# Changes to a minibinder against a Filomicrobium protein

The target was the beta-lactamase hydrolase-like protein phosphatase-like domain-containing protein from Filomicrobium.

Target sequence: MQNLITINKDFAVAKSEPHPEQLKEFAADGFRSIVNLQPKEEKQKIPEDVERRLAKEAGLTYRHIAVSRNELDSQVVEKFRQEVETLPKPVVVHCASGKRAGALTMMHVGVTTNQSGEETLQHAKAIGFDCDTPQLANFIRDYVDRARDA

Starting binder sequence: SSGVPEPISLEEFERLMREVIELLERQGKSRGPSERLARQGAENPSARRWIAADARAELRRLRRAERRAR

The predicted pose of the binder on its target:
């Protein structure tokens, strides 16, 4: 089974790129949508257009939201959040290794559940998304603190 | 840090998740996500309190929906 971290009833994060057979498995497990965060230039094992077709064949709503490894900014987070709000739940989010998927999904969950930025970081660490760098941790904290209506 | 959910025993956690799953079943809703969360919280004590907090909120919503359907 794919290394999958379930965050809440609406979201899970895959820690690797899906294999073709996993798309059917996600649907069988009750997922309604899959989000692919990998830009085309990363050269996925399954090309983006092939993943899209296979996801559709499996009955999943497919969304491609390209997020570069080193270009996480507020506009990217806002776009991600807007896109996932419209998707049938539950949603599985993936990138290459789960780092981007985890960060974006935890920021969304942190804001929608009215966590502080520090609470979001503690939540993420508790479920397996420990930030690699102080820069990423600071970005997440600042984003969530600014975005919530505290 | 303030706002971190209170700890929950494994026994209380399993009872909570059973209640959520039972209501989902009665309402014909997907149980998959909650079953995965139950396994994840049983295996990971540090995640358990966060899952429980979300599950308590969900339980309240499920009970409200059940009352409305009657």
């Amino acid at each position: 089974m794919q290394n999958l971290i379930t965050i809440n009833k609406d979201f899970a994060v895959a820690k690797s790129e899906p294999h073709p057979e996993q798309l059917k498995e996600f649907a069988a497990d009750g997922f309604r949508s899959i989000v692919n965060l990998q830009p085309k230039e990363e050269k996925q094992k399954i090309p983006e257009d092939v993943e899209r077709r296979l996801a559709k064949e499996a009955g999943l709503t497919y969304r491609h939201i390209a997020v570069s490894r080193n270009e996480l900014d507020s506009q990217v987070v806002e776009k991600f959040r807007q896109e996932v709000e419209t998707l049938p739940k539950p949603v599985v989010v993936h990138c290459a290794s789960g780092k981007r998927a985890g960060a974006l999904t935890m920021m969304h969950v942190g804001v929608t559940t009215n966590q502080s930025g520090e609470e979001t970081l503690q939540h993420a660490k508790a479920i397996g998304f420990d930030c690699d760098t102080p820069q990423l941790a600071n970005f997440i904290r600042d984003y969530v603190d600014r975005a919530r209506d505290a | 840090s303030s706002g971190v959910p209170e700890p929950i025993s494994l026994e209380e956690f399993e009872r909570l998740m059973r209640e959520v799953i039972e209501l989902l079943e009665r309402q014909g809703k997907s149980r998959g996500p909650s079953e995965r969360l139950a396994r994840q919280g049983a295996e990971n004590p540090s995640a358990r309190r966060w899952i429980a907090a979300d599950a308590r909120a969900e339980l309240r919503r499920l009970r409200r929906a059940e009352r409305r359907a009657r």

All structures were predicted, and the binding outcomes were computed from them rather than measured.

## S46Y

The binder received S46Y, and predicted binding declined. This loop serine had rested against target A126 and hydrogen-bonded to its backbone. Tyrosine only grazed A126, perhaps because its ring could not fit so close, and binder R36 lost its packing against target T6. The starting design was kept.

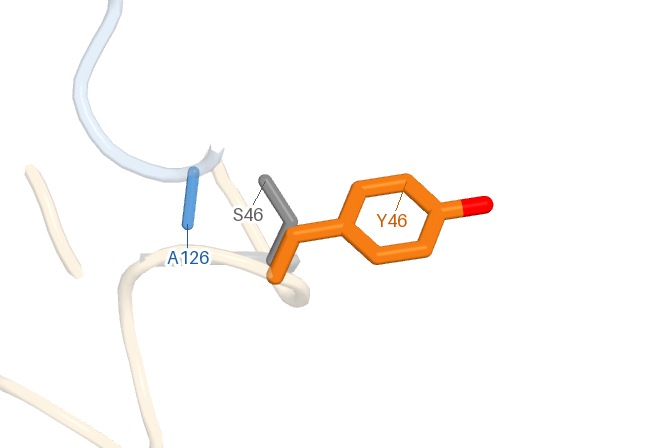
S46Y beside target A126, with the old side chain gray, the new one orange and the target residue blue. Only one of the repeated predictions is pictured each time, with dashes for its possible hydrogen bonds; the text goes by what most predictions agree on, which may be fewer bonds.

## A47L and W50Y

Together, A47L and W50Y in helix 3 weakened predicted binding. L47 added target A126 to the existing I127 contact, but whereas W50 had spanned target E119, Q122 and H123, the smaller tyrosine ring covered only H123. Binder R36 and N44 also lost hydrogen bonds to the target backbone. Either change could have been responsible.

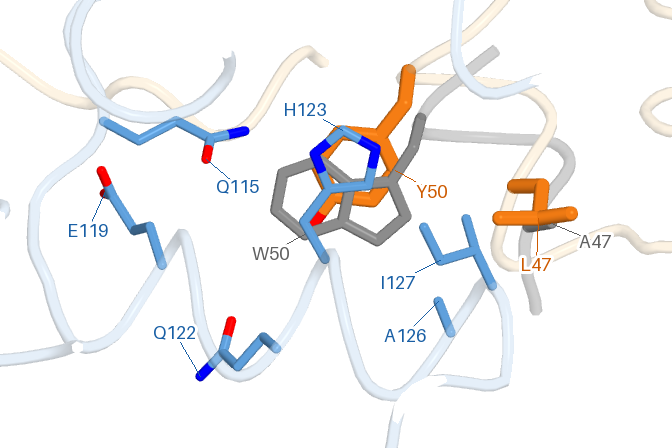
W50Y and A47L with target E119, Q122, H123, A126 and I127.

## L37V and D54T

With L37V and D54T, modelled binding deteriorated sharply against the best design so far. L37, in helix 2, had lain against target T6 and N8, while D54, in helix 3, had skimmed target N8 and K9. The variant could not be placed reliably, leaving no new contacts to interpret.

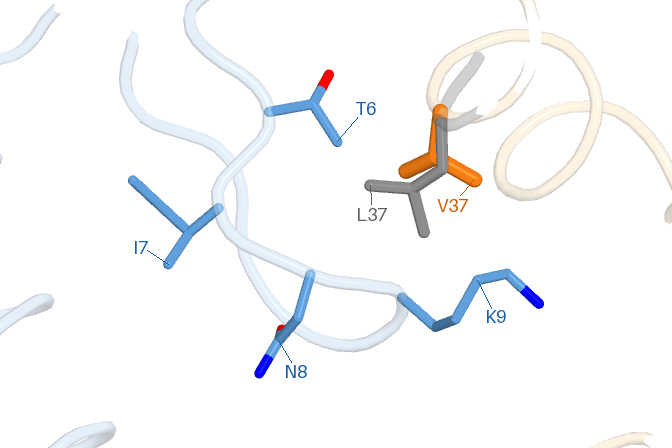
L37V near target T6, I7, N8 and K9.

## S1I and Q40N

The changes S1I and Q40N brought a decline in predicted binding. Neither new residue held a steady target contact. S1 had only brushed target E119, but Q40, in helix 2, had packed against target T6 and hydrogen-bonded to its backbone. Asparagine carries the same amide on a shorter chain and probably lacked the reach.

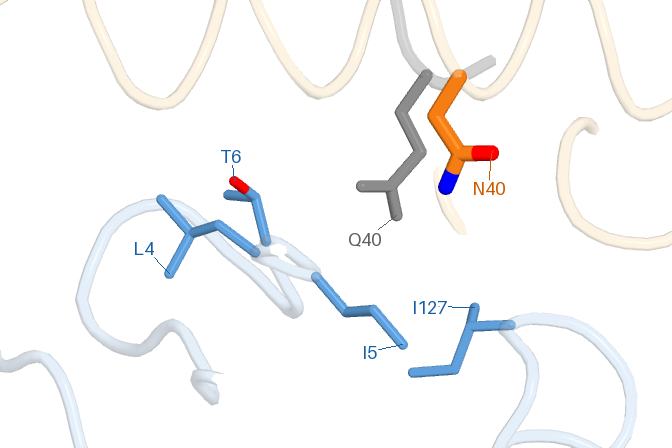
Q40N with target L4, I5, T6 and I127.

## V4L and Q40N

Pairing V4L with Q40N weakened computed binding. L4, in the N-terminal loop, gained packing against target Q122, while N40 scarcely reached target T6 and lacked the hydrogen bond. The repeated loss pointed toward the shortened amide, although Q40N was never tested alone.

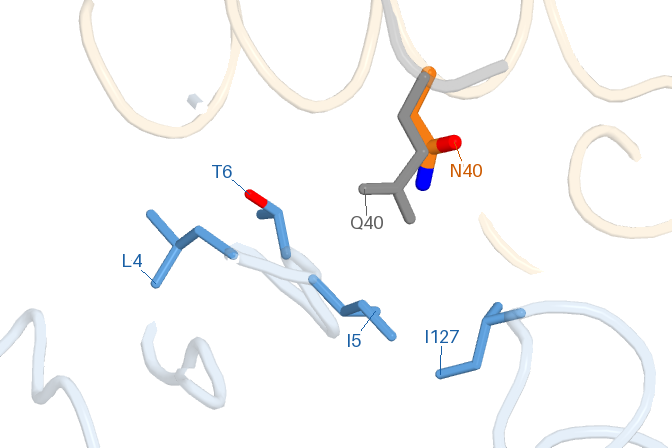
Q40N near target L4, I5, T6 and I127.

## A47K and E58M

After A47K and E58M in helix 3, predicted binding fell steeply, and no dependable pose emerged. A47 had sat against target I127, and E58 against target K9. A long, charged lysine may have fitted poorly beside the nonpolar I127, but its effect could not be separated from that of E58M.

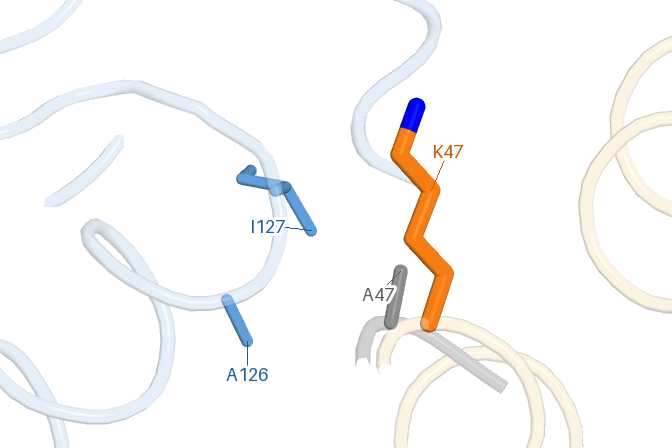
A47K beside target A126 and I127.

## S30T and L37F

The binder received S30T and L37F, with essentially no change in predicted binding. Loop residue T30 settled against target G30, and F37 added target I7 to leucine's T6 and N8 contacts. Losses elsewhere, including the hydrogen bond from binder R36 to target D29, may have offset these gains. The starting design remained the best so far.

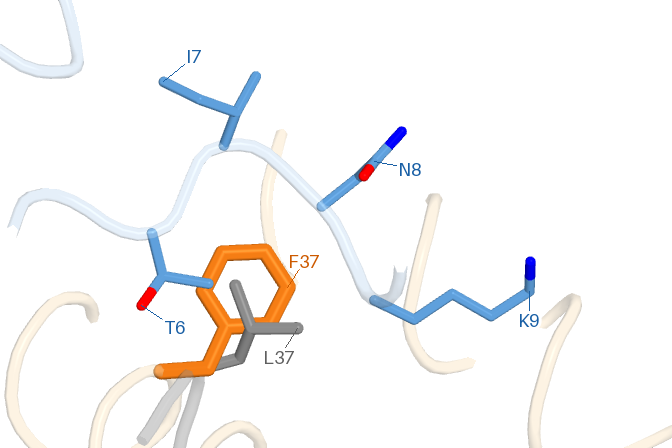
L37F with target T6, I7, N8 and K9.

## P33L and W50L

P33L with W50L greatly weakened modelled binding and left the binder's placement uncertain. P33, in helix 2, had contacted target K9 and P90. W50 had lain across a target helix, and leucine plausibly offered too little surface to replace it, though P33L may also have contributed.

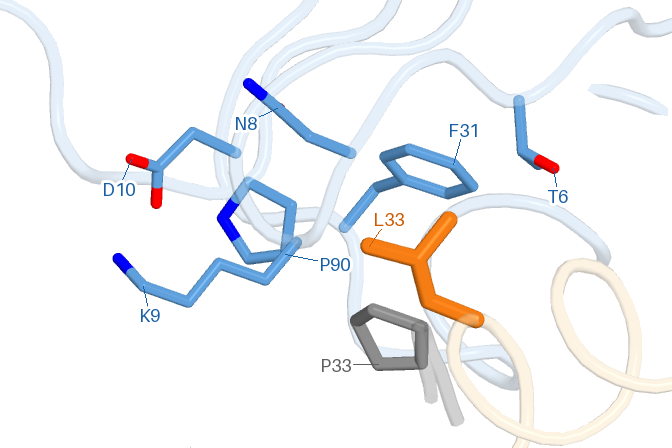
P33L among target residues including K9, F31 and P90.

## E58N

With E58N alone, predicted binding improved over the best design so far. Both glutamate and asparagine packed against target K9, and binder R36 lost its packing against target T6. These contacts did not explain the gain, which came despite removing a negative charge beside a lysine. E58N was carried forward.

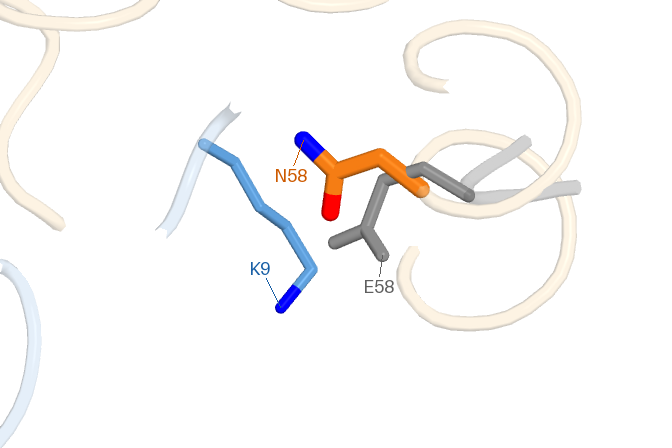
E58N beside target K9.

## V4A and P33G

Adding V4A and P33G to the E58N design produced a predicted decline. Position 4 made only glancing contact before and after. Glycine gave up proline's packing against target P90 and merely brushed target T6, suggesting that position 33 needed a side chain to fill this space.

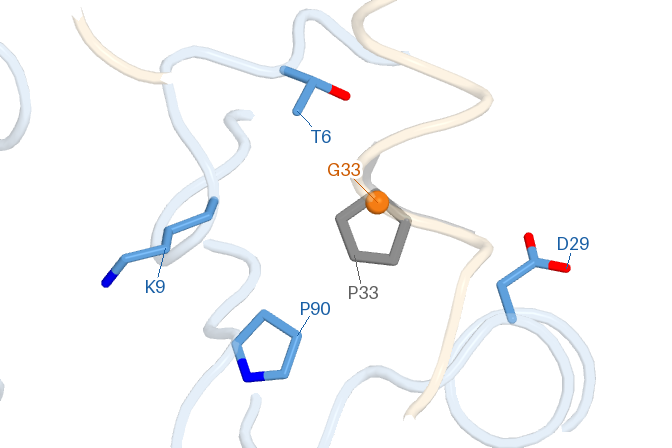
P33G with target T6, K9, D29 and P90.

## A47I

A47I alone greatly weakened predicted binding. Isoleucine touched target A126 as well as I127, but binder N44 lost its hydrogen bond to the A126 backbone, and binder Q40 stopped packing against target T6. The branched side chain probably crowded a spot where alanine had allowed a close approach.

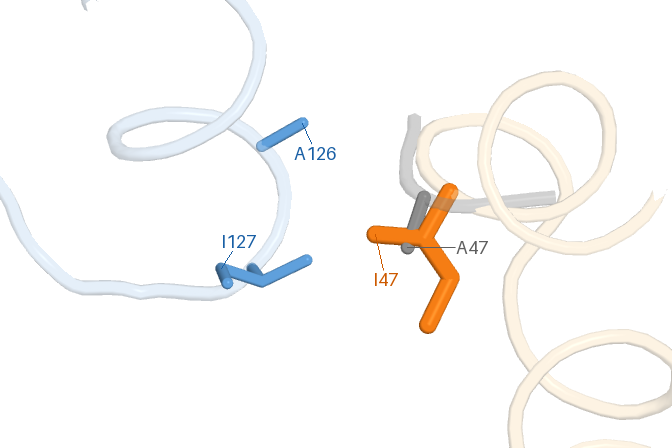
A47I beside target A126 and I127.

## L37Y and N58K

With L37Y and N58K, computed binding deteriorated sharply. Y37 added a contact with target I7, but binder R36 and Q40 lost packing against target F31 and T6, respectively. K58 stayed against target K9. Repulsion between the lysines was a plausible cause, as was a poor fit of the tyrosine hydroxyl.

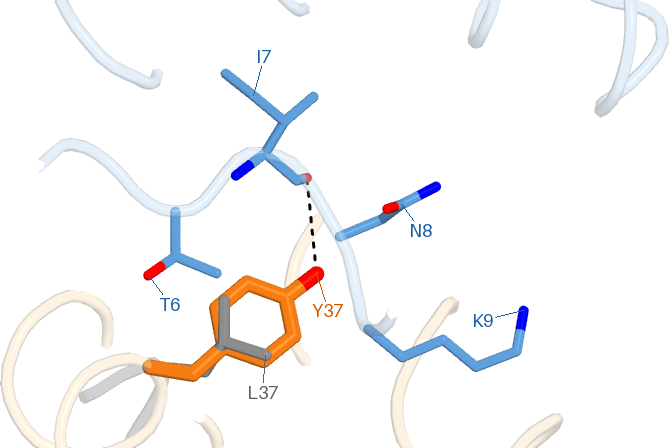
L37Y with target T6, I7, N8 and K9.

## D54E

The single change D54E led to a decline in predicted binding. In the best design so far, D54 packed against target N8 and hydrogen-bonded to the backbone of target K9. Glutamate kept the charge and the packing but lost the bond, suggesting that its extra length misplaced the carboxylate.

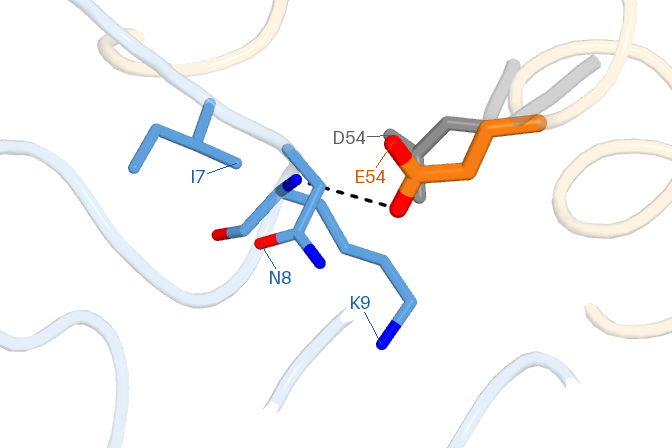
D54E near target I7, N8 and K9.

## N44M and A47P

N44M and A47P together severely weakened modelled binding, and the pose became unreliable. Methionine's side chain could not replace the hydrogen bond from loop residue N44 to the backbone of target A126. Proline may also have distorted helix 3 where A47 had met target I127.

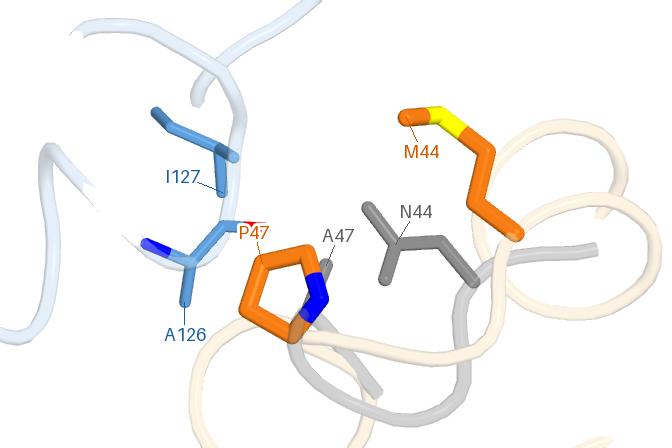
N44M and A47P near target A126 and I127, with the variant laid onto the earlier design's pose.

## L37V and Q40M

Under L37V and Q40M, predicted binding fell below the best design so far. The shorter valine kept target N8 but lost T6. Methionine packed against target T6 and I127 without glutamine's hydrogen bond, and binder D54 lost its hold on target N8 and K9. The added nonpolar contact apparently did not compensate.

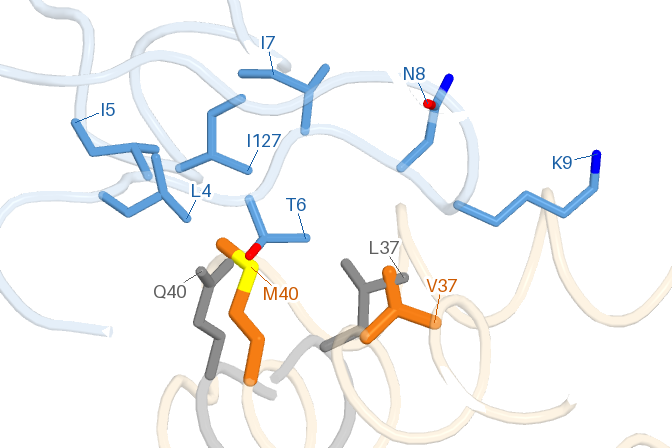
L37V and Q40M among target residues including T6, N8, K9 and I127.

## L37D and D54L

The binder received L37D and D54L, and the predicted outcome was a large decline with no trustworthy pose. A charge replaced the leucine against target T6 and N8, while a nonpolar group replaced the aspartate bonded to the backbone of target K9. Either mismatch could have mattered. E58N remained the only retained change.

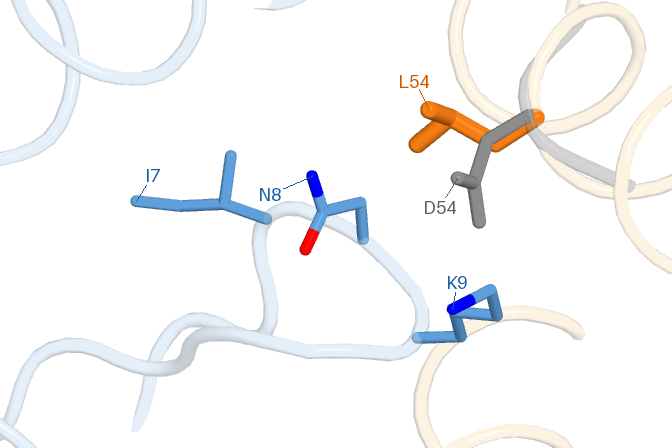
D54L near target I7, N8 and K9, with the variant laid onto the earlier design's pose.

## S2A and S46E

S2A with S46E strengthened predicted binding. S2 had only grazed target E119, whereas A2 formed a backbone-to-backbone hydrogen bond with target N114, possibly anchoring the N-terminal loop. E46 packed against target A126 as serine had, and binder R36 lost its packing against target F31. Both changes were carried forward, their separate contributions unknown.

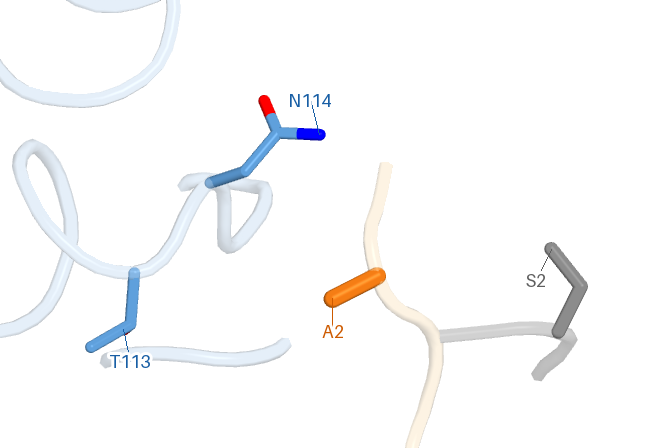
S2A near target T113 and N114, with the old binder laid onto the new pose.

## P33V and R36L

With P33V and R36L in helix 2, computed binding improved over the best design so far. V33 kept proline's contact with target P90, added target K9 and F31, and made a backbone-to-backbone hydrogen bond with target D29. Unlike proline, valine has a backbone NH to donate, which may have allowed that bond.

L36 traded arginine's packing against target M1 and L4, and its salt bridge with target D29, for contacts with target T6 and F31. The pair probably suited the nonpolar surface around F31, and both were kept.

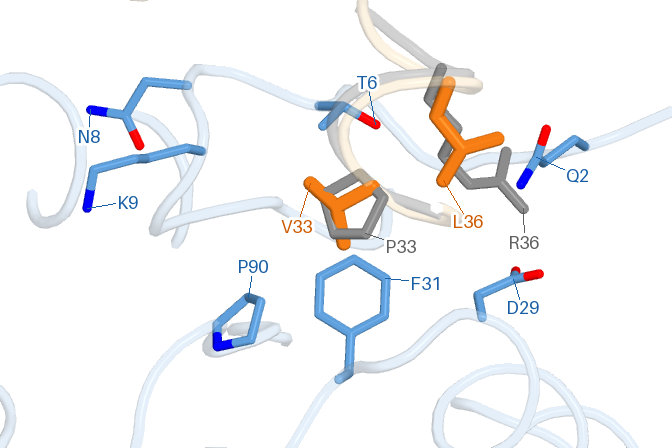
P33V and R36L among target residues including T6, K9, D29, F31 and P90.

## The design with S2A, P33V, R36L, S46E and E58N

The best design overall carried these five changes and was predicted, with a confident interface, to bind far better than the start.

Final binder sequence: SAGVPEPISLEEFERLMREVIELLERQGKSRGVSELLARQGAENPEARRWIAADARANLRRLRRAERRAR

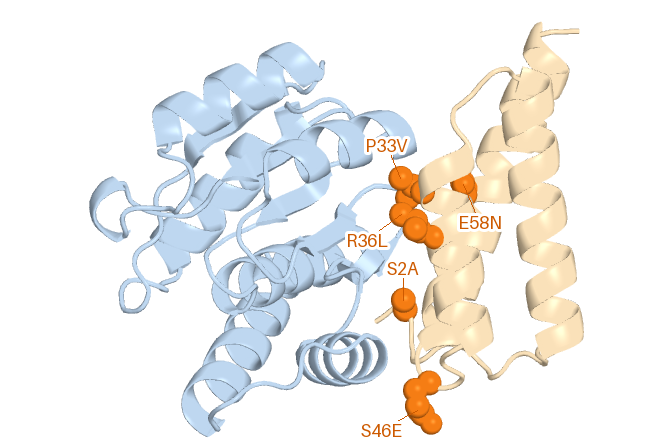
The whole final complex, with the target pale blue, the binder pale orange and the side chains that differ from the start as orange spheres.

## What the predictions favored

Around the target's T6–N8 strand and nearby F31 and P90, the predictions favored nonpolar binder residues: V33 together with L36, and leucine at 37, where phenylalanine was tolerated alongside S30T. Against the target helix spanning E119 to I127, they favored a broad tryptophan at binder position 50 and a small alanine at 47, with glutamate accepted at 46.

They also favored hydrogen bonds to the target backbone from binder Q40, N44 and D54 and from the main chain of A2, plus a neutral asparagine at 58 beside target K9. They argued against added bulk at binder position 47, tyrosine at 46 and a longer acid at 54. Less certainly, since these changes came in pairs, they disfavored glycine at 33, valine or aspartate at 37, replacing Q40 or N44, shrinking W50, and lysine at 58.